# Mutating a nanobody against a hemerythrin-like protein

A loop glycine, with no side chain to shield its backbone, marks this site on a hemerythrin-like metal-binding protein from Eubacteriales. Around it lie hydrophobic side chains and acidic helical surfaces. All structures and binding effects here are computed, not measured, and may be mistaken.

Target: MFDFKFDWDESLNVGIPFIDEQHQELFSIGRKLEQEILTQCMNADEKYLLKLLCEIREYVTYHFYEEEKLIKELNPHLFEKHKNEHDQFIAWVNSINCGELLQNPQKKLKEIKEGLQKWVFEHILIEDRQVLLVGIESMI

Starting nanobody: QVQLVETGGGLVQPGGSLRLSCTASGFPSRKYIMTWYRQAPGKQRELVAVIQRDPNRTNYTDSVRGRFTISRDNTKNMVYLQMNSLKPEDTAVYYCNVFLTDSWGQGTQVTVSS

The predicted pose of the binder on its target:
Amino acid sequence: MFDFKFDWDESLNVGIPFIDEQHQELFSIGRKLEQEILTQCMNADEKYLLKLLCEIREYVTYHFYEEEKLIKELNPHLFEKHKNEHDQFIAWVNSINCGELLQNPQKKLKEIKEGLQKWVFEHILIEDRQVLLVGIESMI
Amino acid sequence: QVQLVETGGGLVQPGGSLRLSCTASGFPSRKYIMTWYRQAPGKQRELVAVIQRDPNRTNYTDSVRGRFTISRDNTKNMVYLQMNSLKPEDTAVYYCNVFLTDSWGQGTQVTVSS
Repeated sequence: MFDFKFDWDESLNVGIPFIDEQHQELFSIGRKLEQEILTQCMNADEKYLLKLLCEIREYVTYHFYEEEKLIKELNPHLFEKHKNEHDQFIAWVNSINCGELLQNPQKKLKEIKEGLQKWVFEHILIEDRQVLLVGIESMI
Repeated sequence: QVQLVETGGGLVQPGGSLRLSCTASGFPSRKYIMTWYRQAPGKQRELVAVIQRDPNRTNYTDSVRGRFTISRDNTKNMVYLQMNSLKPEDTAVYYCNVFLTDSWGQGTQVTVSS
């Protein structure tokens, strides 16, 4: 069970501005989830919940597209493995049922948060750093 | 607001040395991978050296490996390029930059000529 907070810290930077900005935005979306769960969705109406889910889906897809282009350039030997992991997470995010979210927001947001926490830990904190930083060492 | 200012260029004889400095202002360069590029007359800008956030992680293009050394001083918000055993082929305008960005300074001219 992965239980870290979506608190951005400078030590999480890889040193590539657009990647670091996108990782920060993913953490910001995660903090929105944490805040709604903490307040037991008291201020979240149906429109806001659907917007939040849409924001997660769109931004994750955007981030993976941008990152995959860079990985293909910097570390092509690991591109297919990394893309496959991205595709699995996108499939999970797209499988989230909007009706279930609206019916029981607290439970569903907790499930979404836990899935995002696990993926962020494995992906951003471990794999992206290795794939990108090693790729830069080989680029020249 | 965000600026990179290159200094330390000049005229030097073959075999000589120069030390280039890159002063960053308006942002903390310690967060980023920093680079030196050069552009000779009539040629495309080429990557010369890279230094990661960990200053011990560096790399160089083959033509300068062993002669040039990139370094950084994060407390002064500066990046350096020590150039030794200079050759006429090293004549170019040298630019520092944040890796994979489009913000370029004026550069500093290095001329190696007898």

Numbering runs sequentially along each chain, without an antibody scheme. The glycine is target G15, whose backbone hydrogen-bonds to that of binder I33. Every mutation is in the binder, and each mutant is built from and compared with the current lead, initially the starting nanobody.

## I33->D + Q52->Y

I33 in CDR1 lies against target G15, while Q52 in CDR2 hydrogen-bonds to the backbone of target L133. This mutant ranks far worse and is dropped. It has no reliable pose. Burying aspartate's charge or fitting tyrosine's ring could each be costly, and their effects cannot be separated.

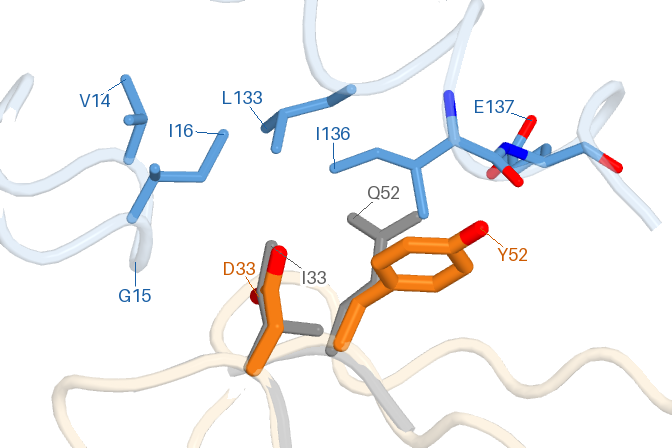
I33->D + Q52->Y overlaid on the lead's pose near target G15 and L133, with old side chains gray, new ones orange and target residues blue. Only one of the repeated predictions is pictured each time, with dashes for its possible hydrogen bonds; the description keeps to bonds found in a majority of the models.

## P55->E + F99->L

P55 in CDR2 has no persistent contact, whereas F99 in CDR3 rests on target I136 and M139. The pair is predicted to bind worse and is not kept. Its placement is uncertain, so the cause could be altered hydrophobic packing or a looser CDR2 without proline.

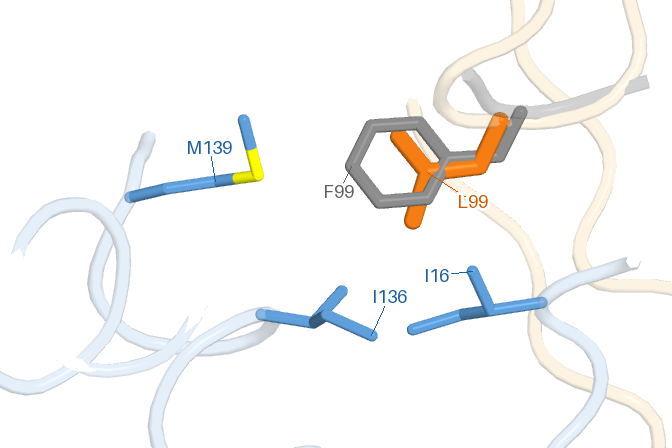
F99->L beside target I16, I136 and M139.

## Y32->T

Y32 in CDR1 leans on target P17. Threonine underperforms in silico, so tyrosine stays. No dependable binding mode emerges, but aromatic rings stack well on proline, and threonine probably cannot supply that flat surface.

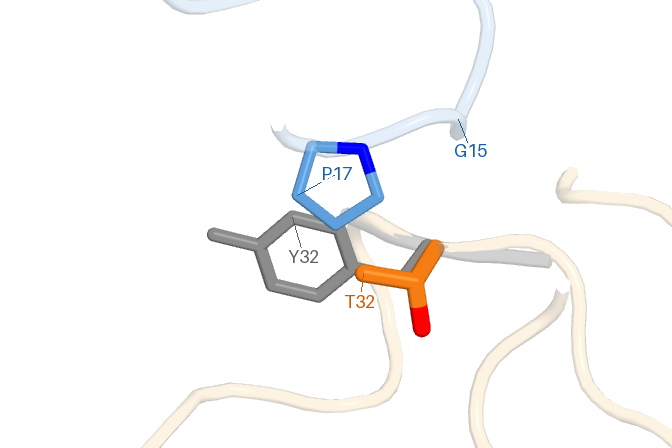
Y32->T near target G15 and P17.

## R57->Y + L100->G

R57 in CDR2 forms a salt bridge with target E137, and L100 in CDR3 contacts target L70. The combination is predicted to be neutral, and the current lead is unchanged. Y57 only grazes target E137, and G100 only brushes target F18. Binder Q52 gains a hydrogen bond to E137, which may offset the losses.

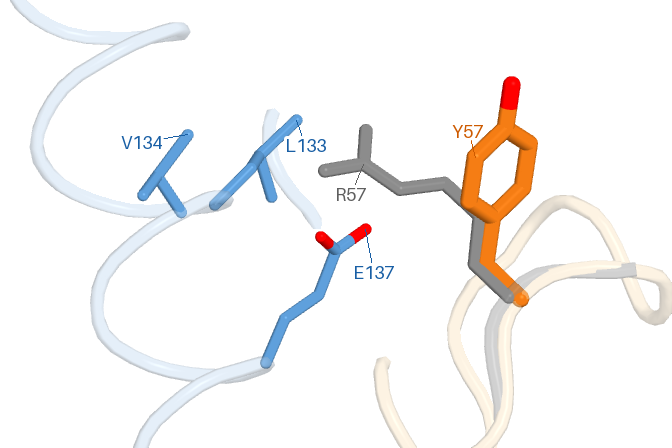
R57->Y beside target L133, V134 and E137.

## F99->V

The ring of F99 covers target I136 and M139. With valine, the nanobody is predicted to bind far better, and this mutant becomes the current lead.

V99 nestles against target I16 and I136. Packing also appears elsewhere: binder I33 reaches target I136, framework L47 meets target M139, and binder Q52 settles against target L133. A compact, branched side chain plausibly lets the whole binding face seat more closely. A large residue can make contacts of its own while holding its neighbours away.

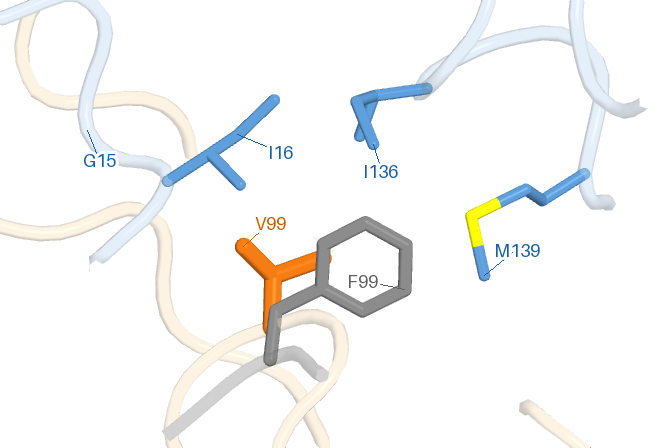
F99->V among target G15, I16, I136 and M139.

## Y32->N

In the current lead, Y32 still sits against target P17. Asparagine ranks far worse and is discarded. N32 makes only glancing contact with target G15, P17 and D20. As with threonine, a small polar group seems a poor substitute for a ring over proline.

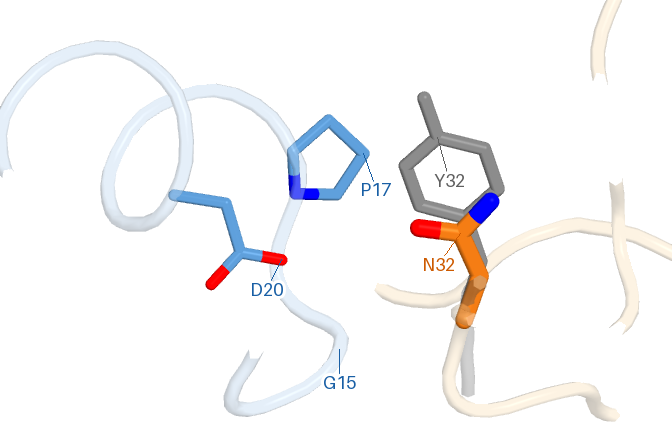
Y32->N near target G15, P17 and D20.

## I33->M + L100->F

I33 hydrogen-bonds to target G15 and fits against G15 and I136, while L100 touches target L70 and M139. Together the mutations are predicted to be strongly deleterious, and neither is kept. The complex has no trustworthy geometry. Long, flexible methionine may fit poorly beside the glycine loop, though this pair alone cannot assign the blame.

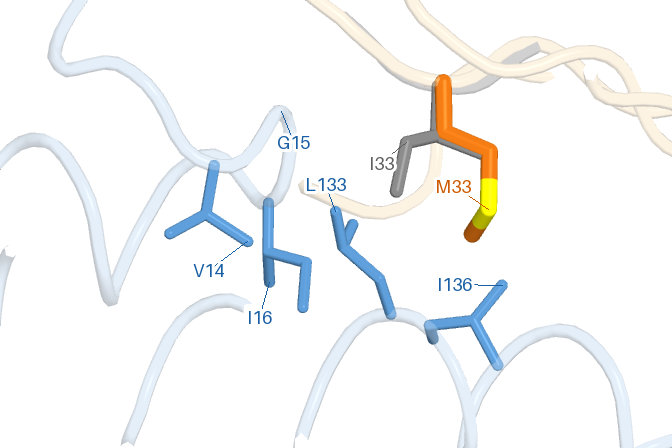
I33->M overlaid on the lead's pose near target G15, I16 and I136.

## L100->F

Here only L100, the neighbour of target L70 and M139, changes. The mutant ranks about the same, so leucine remains. F100 spreads across target I16, L70, L74, I136 and M139, but binder V99 loses its contact with I136. The broader packing may simply trade against that loss. This result also points to I33->M as the likelier problem in the preceding pair.

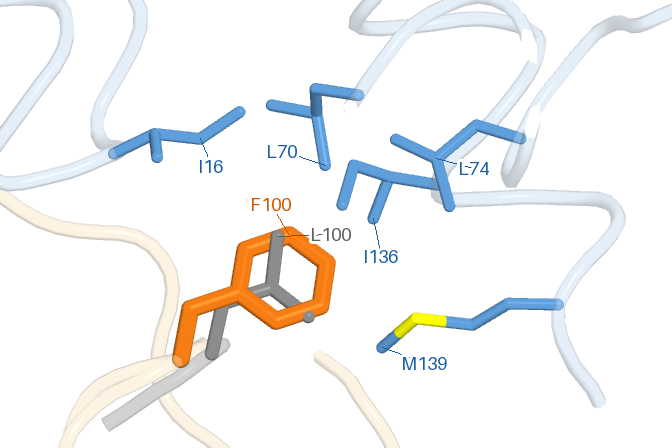
L100->F among target I16, L70, L74, I136 and M139.

## S29->V + N59->K

S29 in CDR1 has no stable target partner. N59 in CDR2 hydrogen-bonds to the backbone of target E137 and touches target I140. This mutant outperforms the current lead in silico and replaces it, carrying both mutations forward.

V29 still makes no lasting contact. K59 gives up the backbone hydrogen bond and lies along target E137 and I140, while binder Q52 gains a hydrogen bond to E137. Lysine's long hydrocarbon stem and positive tip may suit this partly greasy, partly acidic surface, but an indirect contribution from V29 cannot be excluded.

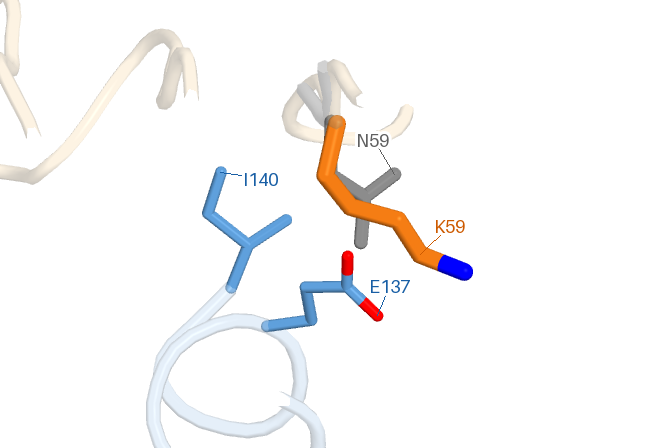
N59->K beside target E137 and I140.

## R57->G

R57 runs alongside target E137 and pairs with its charge. Glycine is predicted to bind worse, and arginine is retained. G57 has no consistent contact, and binder Q52 loses its hydrogen bond to the backbone of target L133. Since tyrosine is tolerated here in an earlier pair, lost bulk or added loop flexibility may matter more than the salt bridge itself.

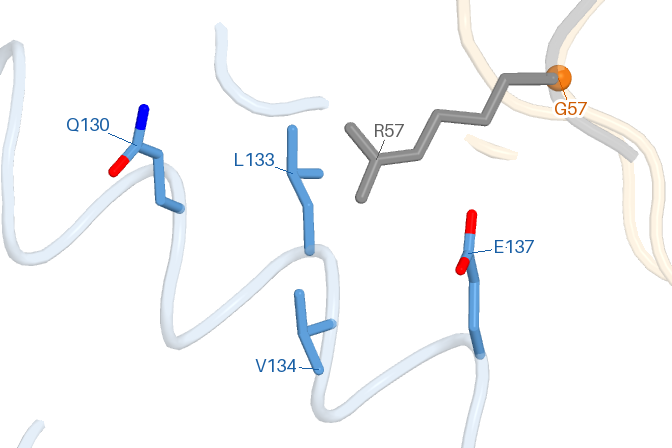
R57->G near target Q130, L133, V134 and E137.

## Q52->R

Q52 rests on target L133 and hydrogen-bonds both to its backbone and to target E137. Arginine underperforms in silico by a wide margin and is rejected. R52 still touches L133 and forms a salt bridge with E137, but the backbone hydrogen bond disappears, and binder R57 no longer packs against E137. The longer side chain probably crowds an arrangement that glutamine fits, at a cost the new charge pair cannot repay.

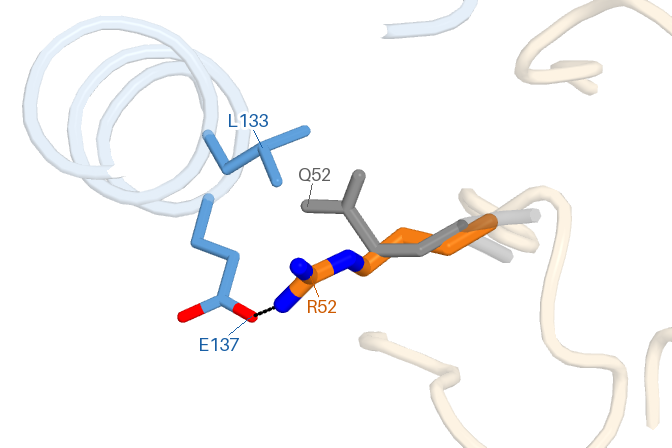
Q52->R beside target L133 and E137.

## I33->L + R53->T

I33 contacts target G15 and I136. R53 in CDR2 hydrogen-bonds to the backbones of target E10 and N13 and lies over N13 and G15, close to the like charge of target R129. The double mutant ranks far worse and is set aside. No convincing pose is found. Any relief from repulsion is presumably outweighed by threonine's short reach, leucine's different branching, or both.

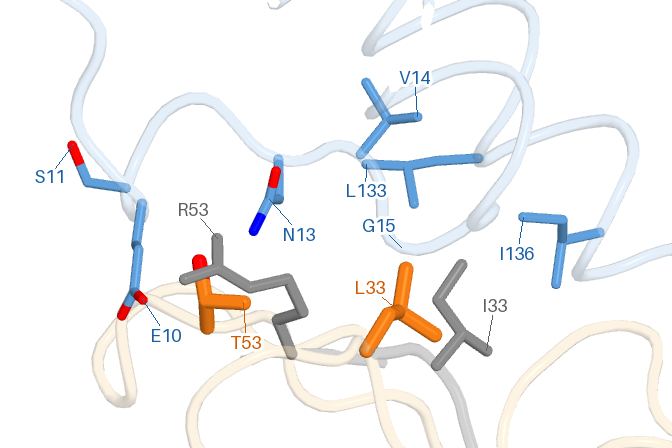
I33->L + R53->T near target E10, N13, G15 and I136.

## I33->L + L100->R

I33 sits on target G15 and I136, and L100 now meets target L70, I136 and M139. Binding is predicted to be far worse, so the current lead stands. The pose is again unresolved. Arginine would bring a charge into a hydrophobic patch, but I33->L, shared with the previous mutant, is also a suspect.

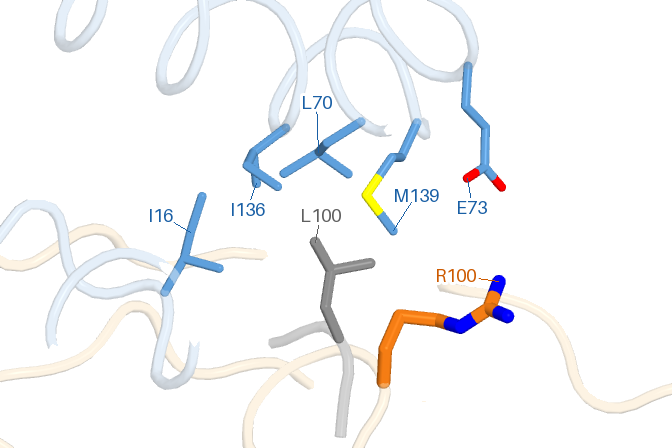
L100->R overlaid on the lead's pose near target L70, E73, I136 and M139.

## R30->Y

R30 in CDR1 makes a salt bridge with target E10. The mutation is predicted to be deleterious and is not adopted. Y30 hydrogen-bonds to E10 and lies against it, so contact survives. This acidic residue apparently prefers a positive partner to a neutral ring.

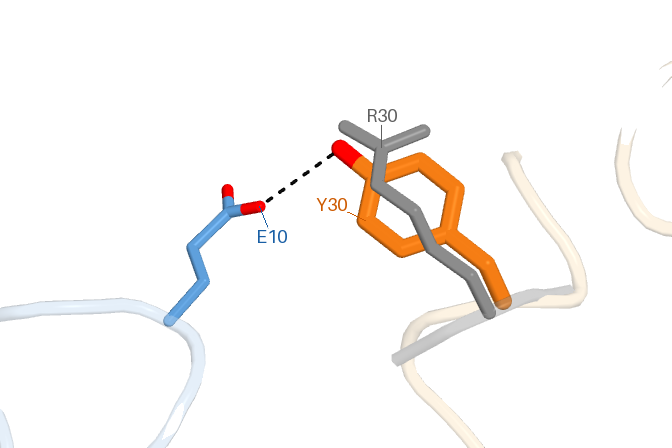
R30->Y beside target E10.

## I33->V + V99->L

I33 touches target G15 and I136, while V99 touches target I16 and I136. This pair ranks far worse, and the current lead holds.

V33 preserves isoleucine's contacts, including the backbone hydrogen bond. L99, however, trades target I16 for M139, the pattern seen with phenylalanine. Binder L100 loses target I136 and M139, and binder R57 stops packing against target E137. A larger residue at 99 may be unseating the interface, although the smaller V33 could contribute too.

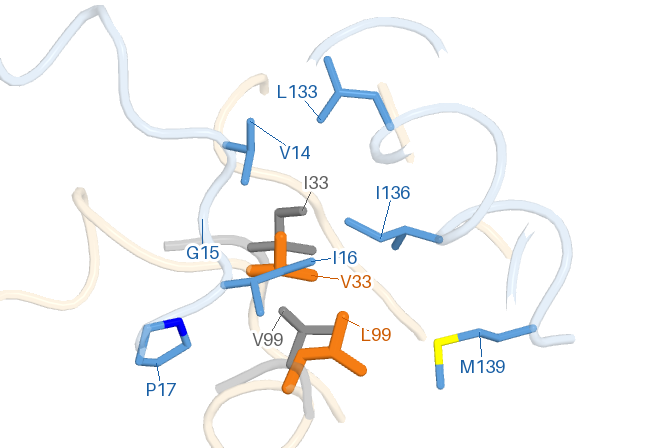
I33->V + V99->L among target G15, I16, I136 and M139.

## I33->R + V99->N

I33 and V99 both meet target I136, with the former also on target G15 and the latter on target I16. The mutant is predicted to bind far worse and is dropped. It cannot be placed with confidence. Charged and polar groups would likely pay to shed water against this nonpolar surface, but their separate costs are unknown.

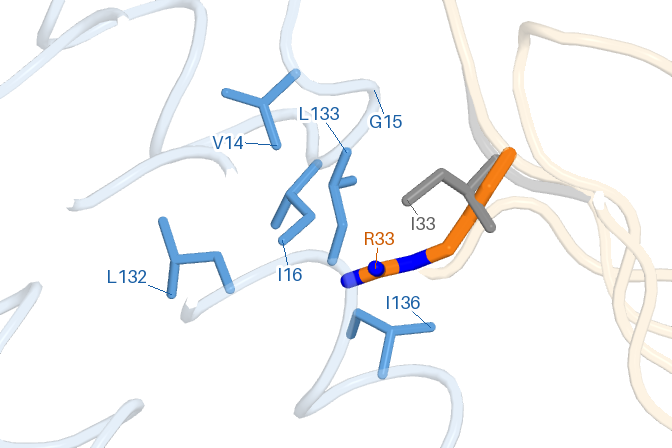
I33->R overlaid on the lead's pose near target G15, L133 and I136.

## The design with S29->V + N59->K + F99->V

The best design carries these three mutations. It ranks far better than the starting nanobody, and its interface is predicted with confidence.

Final nanobody: QVQLVETGGGLVQPGGSLRLSCTASGFPVRKYIMTWYRQAPGKQRELVAVIQRDPNRTKYTDSVRGRFTISRDNTKNMVYLQMNSLKPEDTAVYYCNVVLTDSWGQGTQVTVSS

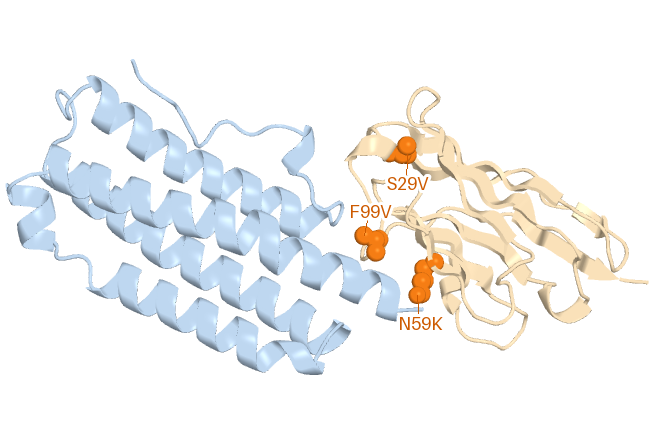
The whole final complex, with the target pale blue, the binder pale orange and the side chains from S29->V + N59->K + F99->V as orange spheres.

## What this target wants from a binder

At the centre, the predictions favor a close hydrophobic fit: compact valine at binder position 99 against target I16 and I136, and isoleucine at 33, backbone-paired with target G15. Every mutant that replaces I33 ranks far worse, though each also carries another mutation. Binder position 100 is more forgiving, accepting leucine or phenylalanine near target L70.

Around this core, the predictions favor an aromatic ring at binder 32 over target P17, glutamine at 52 to hydrogen-bond with target L133 and E137, and a positive charge at 30 facing target E10. Long side chains at binder 57 and 59 appear to suit the surface around target E137, although lysine's predicted benefit is seen only together with V29. Binder R53 reaches the target backbone and is sensible to retain, though it is never tested alone.

The changes to avoid, on these predictions, are small polar residues at binder 32, arginine at 52, glycine at 57, extra bulk at 99 and probably any charge in the hydrophobic centre. A new contact should always be weighed against what it costs the neighbouring residues.